# Minibinder mutations against the bacterio-opsin activator HTH domain protein

The target is the bacterio-opsin activator HTH domain protein from Halobacteria.

Target sequence: MTEDTAADRESTTRDLYVVFEVDPSPESDCPLGDFDGRVDEIRQQFAGDDCHTDTTVQTSDCDCEPDSDCTEVVHTTSAVDESCPCTVFGEFGCVPELSAVTDERMVLETYLPDRDRLSELVDALKAVADGLRLRQLKRIDNGTTERGRHTATLDLFEVTEKQREAVTKAIGAGYYESPRETSLGELATDLDISKSALTQRLNSVESKLATAAFAEASADG

Starting binder: SDAEFVFALLVLLVKIGGKYFKKQKGKKKKFAPLSFYLSVELSEEEVYDLLIPFLDKFPDIDIEIEVDFNNDGRVTITVTKTFNDDDDD

All structures here are predicted, and every verdict on binding is computed from them, not measured.

## Ser39Ile, Glu66Arg and Val67Ala

Isoleucine in place of Ser39, arginine in place of Glu66 and alanine in place of Val67, all on binder strands, are predicted to be tolerated. Position 39 stays peripheral. Arg66 trades packing on target Arg135 for a salt bridge to target Glu21, while Ala67 loses packing and backbone pairing with target Leu134. These effects may cancel. Only an improvement is carried forward, so the starting binder remains the working design.

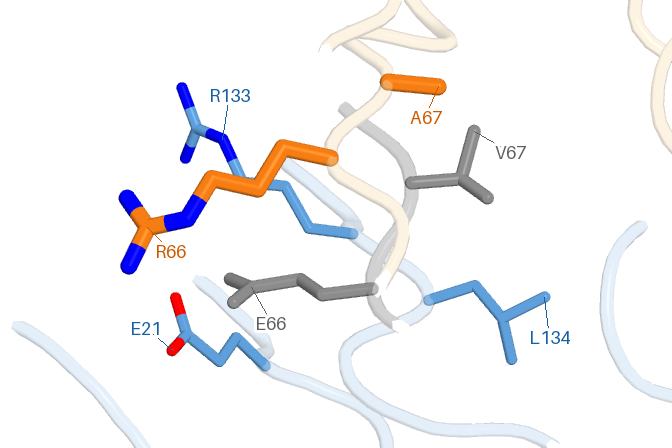
Arginine in place of Glu66 and alanine in place of Val67 near target Glu21, Arg133 and Leu134, with old side chains gray, new ones orange and target residues blue. Throughout, dashed lines are the polar contacts of just the one model drawn; some don't hold up in repeat predictions, and the text doesn't count them.

## Leu34Ser, Glu64Pro and Thr80Arg

A mutant with serine in place of Leu34, proline in place of Glu64 and arginine in place of Thr80 is predicted to be damaging. The original strand residues rest on the target: Leu34 on His150 and Phe214, Glu64 on Gln136, and Thr80 on Arg149. The mutant cannot be placed reliably, leaving the responsible mutation unknown.

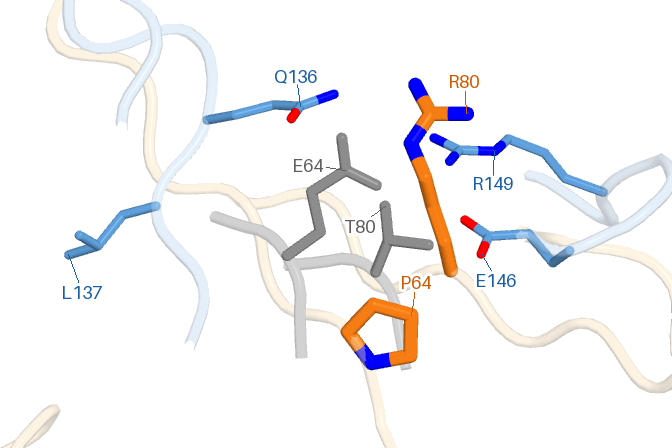
Proline in place of Glu64 and arginine in place of Thr80, overlaid on the earlier pose near target Gln136, Glu146 and Arg149.

## Ser39Thr

Threonine in place of Ser39 is predicted to be tolerated. Serine, on the first strand, only grazes target Leu154 and Leu156, and threonine makes no lasting contact, so little seems at stake.

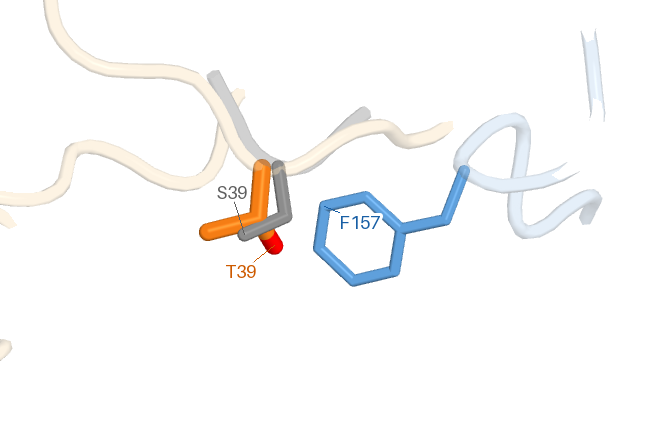
Threonine in place of Ser39, near target Phe157.

## Leu12Lys and Glu44Asp

Lysine in place of Leu12 with aspartate in place of Glu44 is predicted to be damaging. Leu12, on the first helix, lies against target Tyr176, Glu206 and Leu209; Glu44, on the second, pairs with target Lys126. No dependable pose emerges. Burying a charge at position 12 is a plausible cause, though the shorter acid could contribute.

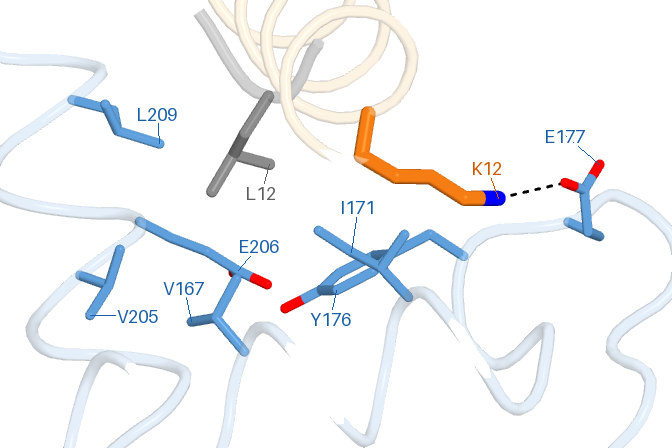
Lysine in place of Leu12, among target Tyr176, Glu206 and Leu209.

## Tyr37Ile, Tyr48Met and Val67Pro

Together, isoleucine in place of Tyr37, methionine in place of Tyr48 and proline in place of Val67 are predicted to be advantageous. Ile37, a good strand former, shifts its packing from target Thr153 to Thr151 and extends backbone pairing from Leu154 to Ala152. On the second helix, flexible Met48 keeps target Val122 and reaches Leu134, which Pro67 releases. No mutation can be credited alone; all three enter the working design.

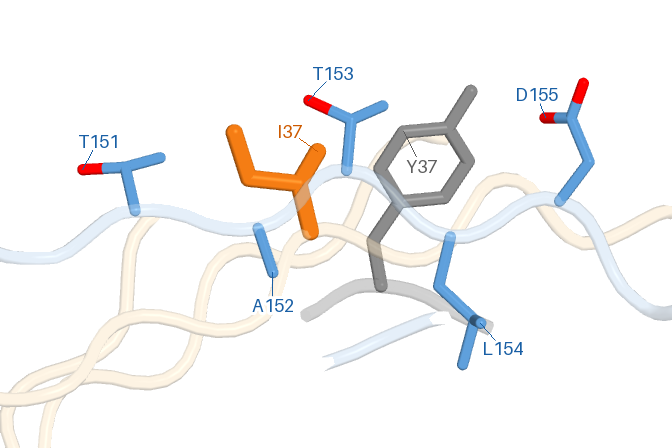
Isoleucine in place of Tyr37, along target Thr151 to Asp155.

## Ile16Val

Valine in place of Ile16 is predicted to be tolerated. The smaller first-helix residue retains target Glu206 but lets go of Leu209, Ala210 and Phe214. The contacts do not explain why this costs so little. Isoleucine stays.

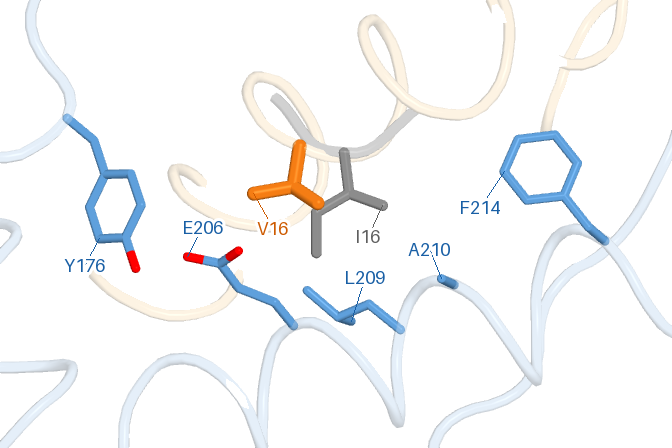
Valine in place of Ile16, near target Glu206, Leu209, Ala210 and Phe214.

## Ser35Thr and Asp62Gly

Combining threonine in place of Ser35 with glycine in place of Asp62 is predicted to be damaging. Thr35 preserves the first strand's backbone pairing but loses serine's hydrogen bond to target Arg149 and packing on Thr151. On the second strand, glycine gives up aspartate's contacts with target Lys138 and the Arg139 backbone. Either loss could matter.

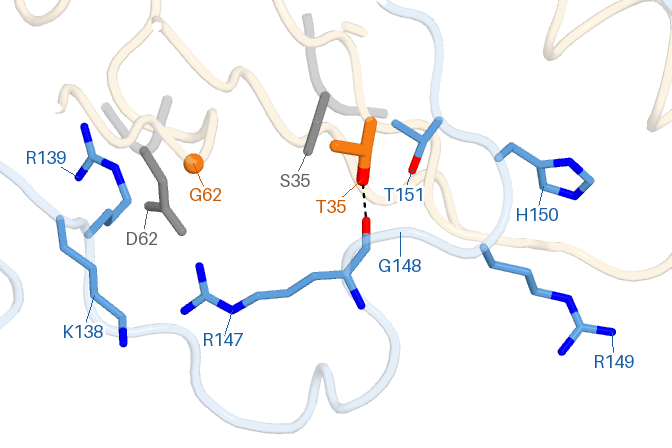
Threonine in place of Ser35 and glycine in place of Asp62, near target Lys138, Arg139, Arg149 and Thr151.

## Lys15His

Histidine in place of Lys15 is predicted to be advantageous and joins the working design. Both residues pack from the first helix onto target Tyr176. Lysine's hydrogen bond to that residue's backbone is not seen in this mutant, so the benefit may come from a ring fitting better against tyrosine.

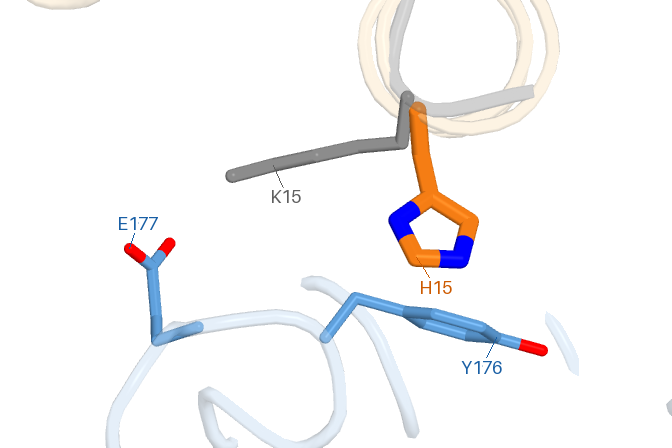
Histidine in place of Lys15, beside target Tyr176 and Glu177.

## Leu55Ile and Phe69Tyr

The pairing of isoleucine in place of Leu55 and tyrosine in place of Phe69 is predicted to be advantageous, and both are kept. Ile55, on the second helix, retains packing on target Arg115 and Leu137, adds Leu16 and Arg139, and moves its backbone hydrogen bond from Arg115 to Arg139. Loop position 69 has no stable target contact either way, making Ile55 the likelier, though unproven, contributor.

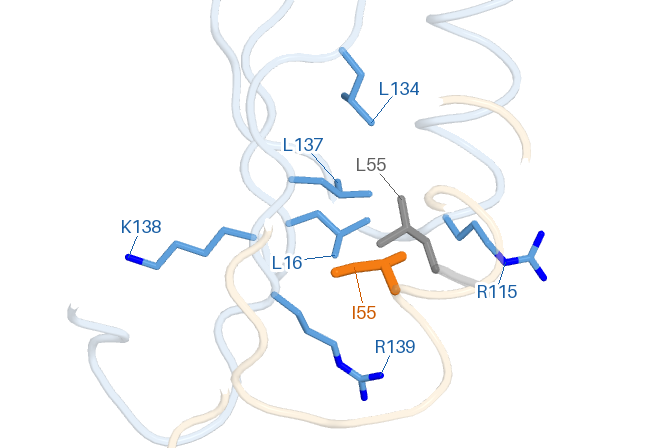
Isoleucine in place of Leu55, among target Leu16, Arg115, Leu137 and Arg139.

## His15Ala

Alanine in place of His15 is predicted to be damaging. In the current working design, histidine both packs on target Tyr176 and hydrogen-bonds to its backbone. Alanine does neither, presumably being too short and lacking a polar group.

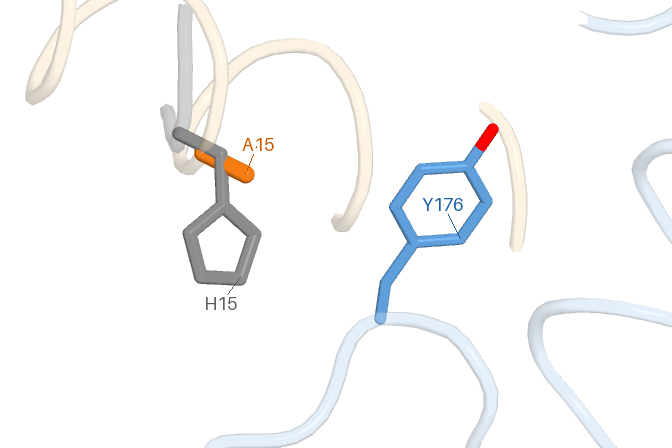
Alanine in place of His15, near target Tyr176.

## Asp62Pro

Proline in place of Asp62 is predicted to be severely damaging. Aspartate here hydrogen-bonds to target Gln136 and packs on Lys138 and Thr145, whereas proline rests only on Arg139. It removes a polar side chain and may also distort the second strand.

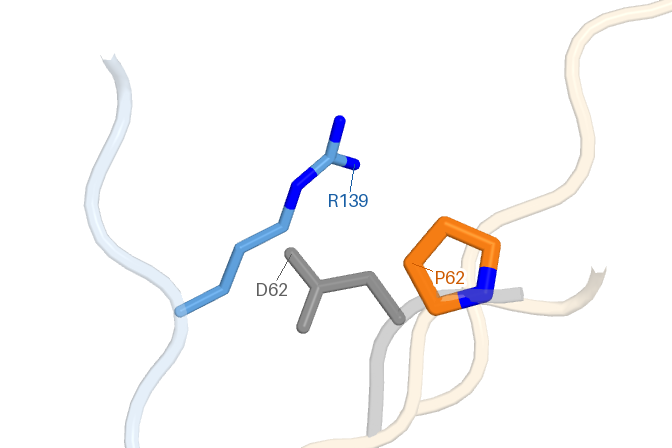
Proline in place of Asp62, near target Arg139.

## Phe31Leu, Asp62Pro and Glu64Asp

Leucine in place of Phe31, proline in place of Asp62 and aspartate in place of Glu64 are jointly predicted to be severely damaging. Loop position 31 stays clear of the target, and Pro62 again contacts only target Arg139. The pose shifts, and the shorter Asp64 leaves target Gln136 and the Arg147 salt bridge for Lys138 and Arg139. Proline alone could account for the result.

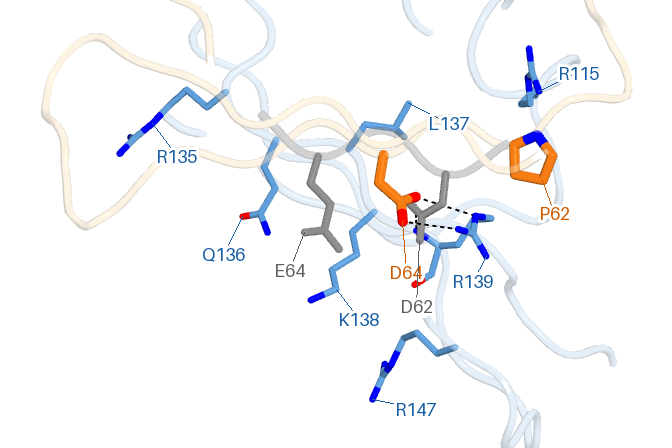
Aspartate in place of Glu64 and proline in place of Asp62, near target Gln136, Lys138, Arg139 and Arg147.

## Ser35Thr

On its own, threonine in place of Ser35 is predicted to be damaging. Backbone pairing with target His150 and Ala152 survives, and packing on Thr151 appears. However, binder Ile16 and Phe36 lose target Phe214 and Ala213, respectively, hinting that the extra methyl group unsettles nearby packing.

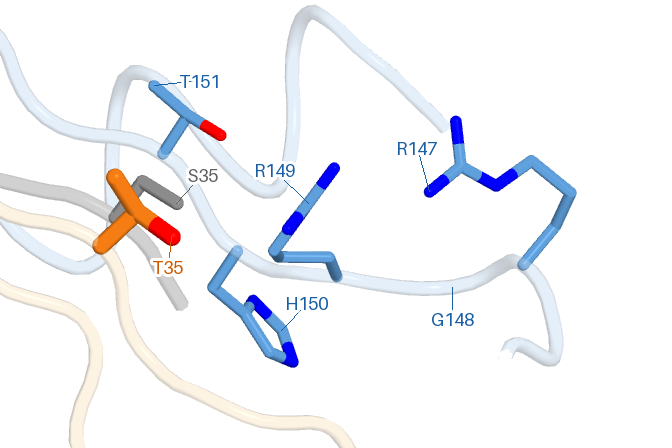
Threonine in place of Ser35, beside target Arg149, His150 and Thr151.

## Ile61Met

Methionine in place of Ile61 is predicted to be severely damaging. Isoleucine's backbone pairs with target Arg139, while methionine merely brushes Leu137, Arg139 and Asn142. The branched side chain probably helps hold the second strand in pairing position.

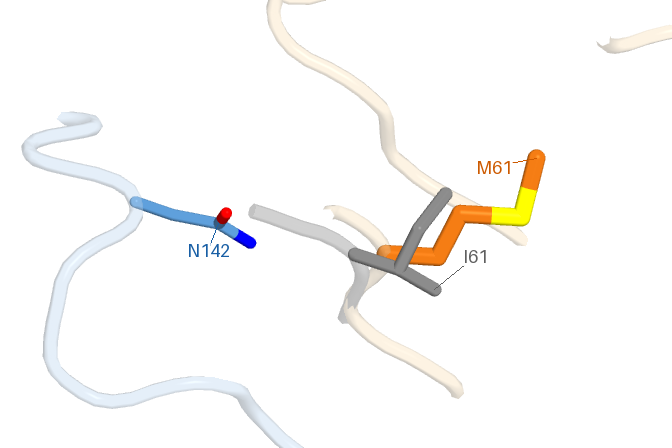
Methionine in place of Ile61, near target Asn142.

## Glu45Leu

With leucine in place of Glu45, the change is predicted to be severely damaging. The second helix loses its salt bridge to target Lys126, which uncharged leucine hardly reaches. Binder Glu44 also loses target Arg135, suggesting that these charge pairs help seat the helix.

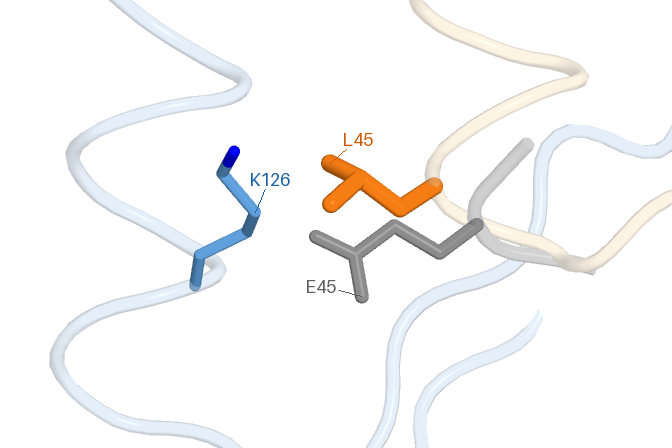
Leucine in place of Glu45, near target Lys126.

## Asp60Lys, Glu64Asp and Glu66Arg

A mutant carrying lysine in place of Asp60, aspartate in place of Glu64 and arginine in place of Glu66 is predicted to be severely damaging. Despite their like charges, loop residue Asp60 hydrogen-bonds with target Asp141 through backbone groups; lysine loses this hold. Asp64 hydrogen-bonds to target Gln136 but misses Arg147, and Arg66 newly packs on Gln136. Added positive charge may suit this basic region poorly, but the mutations' effects cannot be separated.

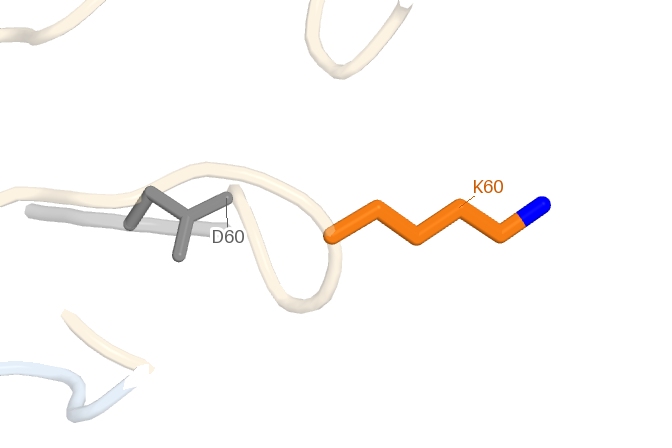
Lysine in place of Asp60, with no target residue close enough to draw.

## Leu9Phe, Ser35Thr and Asp62Pro

Phenylalanine in place of Leu9, threonine in place of Ser35 and proline in place of Asp62 are predicted to be severely damaging in combination. The pose moves. On the first helix, Phe9 adds target Leu154 to leucine's partners, Leu156 and Leu209. Thr35 keeps its backbone pairing, while Pro62 scarcely meets the target. Since those two are each unfavorable alone, phenylalanine's effect remains unknown.

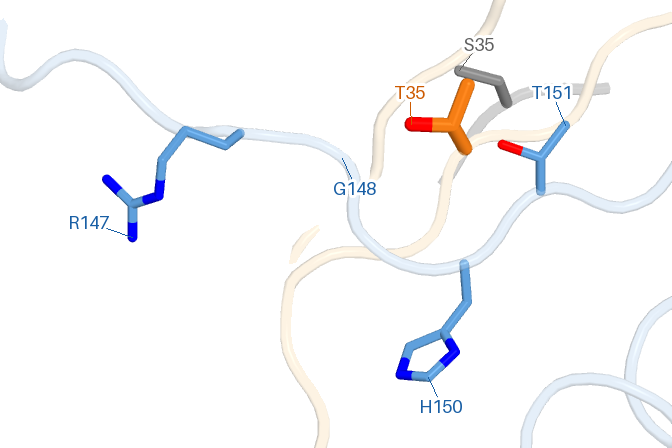
Threonine in place of Ser35, near target Arg147, Gly148, His150 and Thr151.

## Phe36Val

Valine in place of Phe36 is predicted to be severely damaging. Phenylalanine reaches from the first strand to Ala213 on a target helix, whereas valine touches only Leu154 on a target strand. The smaller side chain probably leaves a hydrophobic gap.

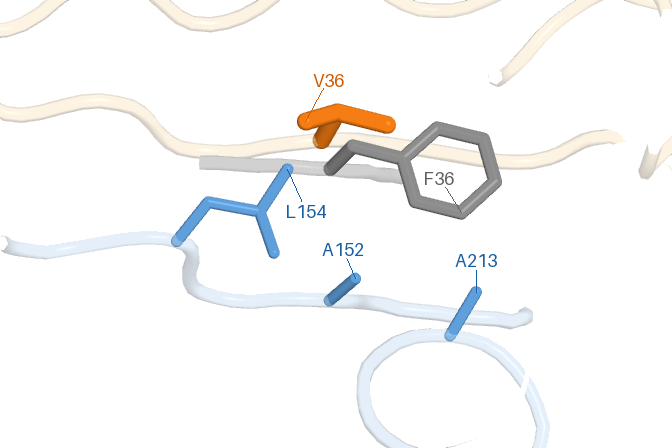
Valine in place of Phe36, near target Ala152, Leu154 and Ala213.

## What the predictions favor

The best design carries His15, Ile37, Met48, Ile55, Pro67 and Tyr69. Its modelled interface is confident, and it is predicted to bind far better than the starting binder.

Final binder: SDAEFVFALLVLLVHIGGKYFKKQKGKKKKFAPLSFILSVELSEEEVMDLLIPFIDKFPDIDIEIEPDYNNDGRVTITVTKTFNDDDDD

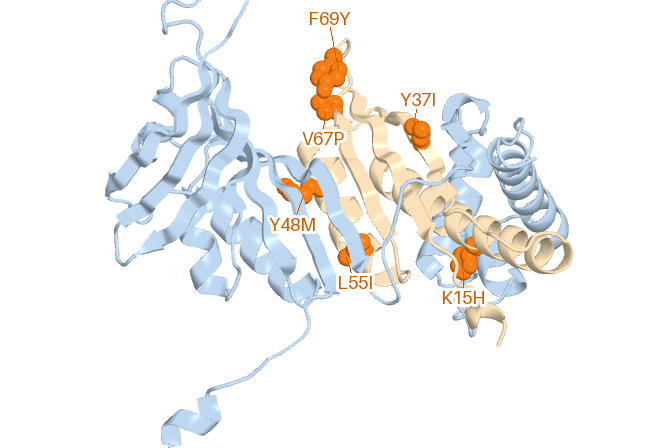
The final complex, with the target pale blue, the binder pale orange and side chains that differ from the start as orange spheres.

The predictions favor a hydrophobic first helix, with binder Phe5, Leu9, Leu12 and Leu13 covering the surface around target Val159, Val167 and Leu209, and histidine at 15 against target Tyr176. On the second helix, they favor hydrophobic residues at 48 and 55 near target Leu134 and Leu137, with glutamates at 44 and 45 facing target Arg135 and Lys126.

Two binder strands pair with the target backbone. The one along target His150 to Leu154 does best with small Ser35, bulky Phe36 and, among its companion mutations, Ile37. The one along target Arg135 to Arg139 does best with branched Ile61 and acidic Asp62; Glu64 also looks worth keeping, though it is never changed alone.

Binder positions 16 and 39 allow some variation. The predictions disfavor alanine at 15, threonine at 35, valine at 36, leucine at 45, methionine at 61, proline at 62 and, less certainly, a charge at 12.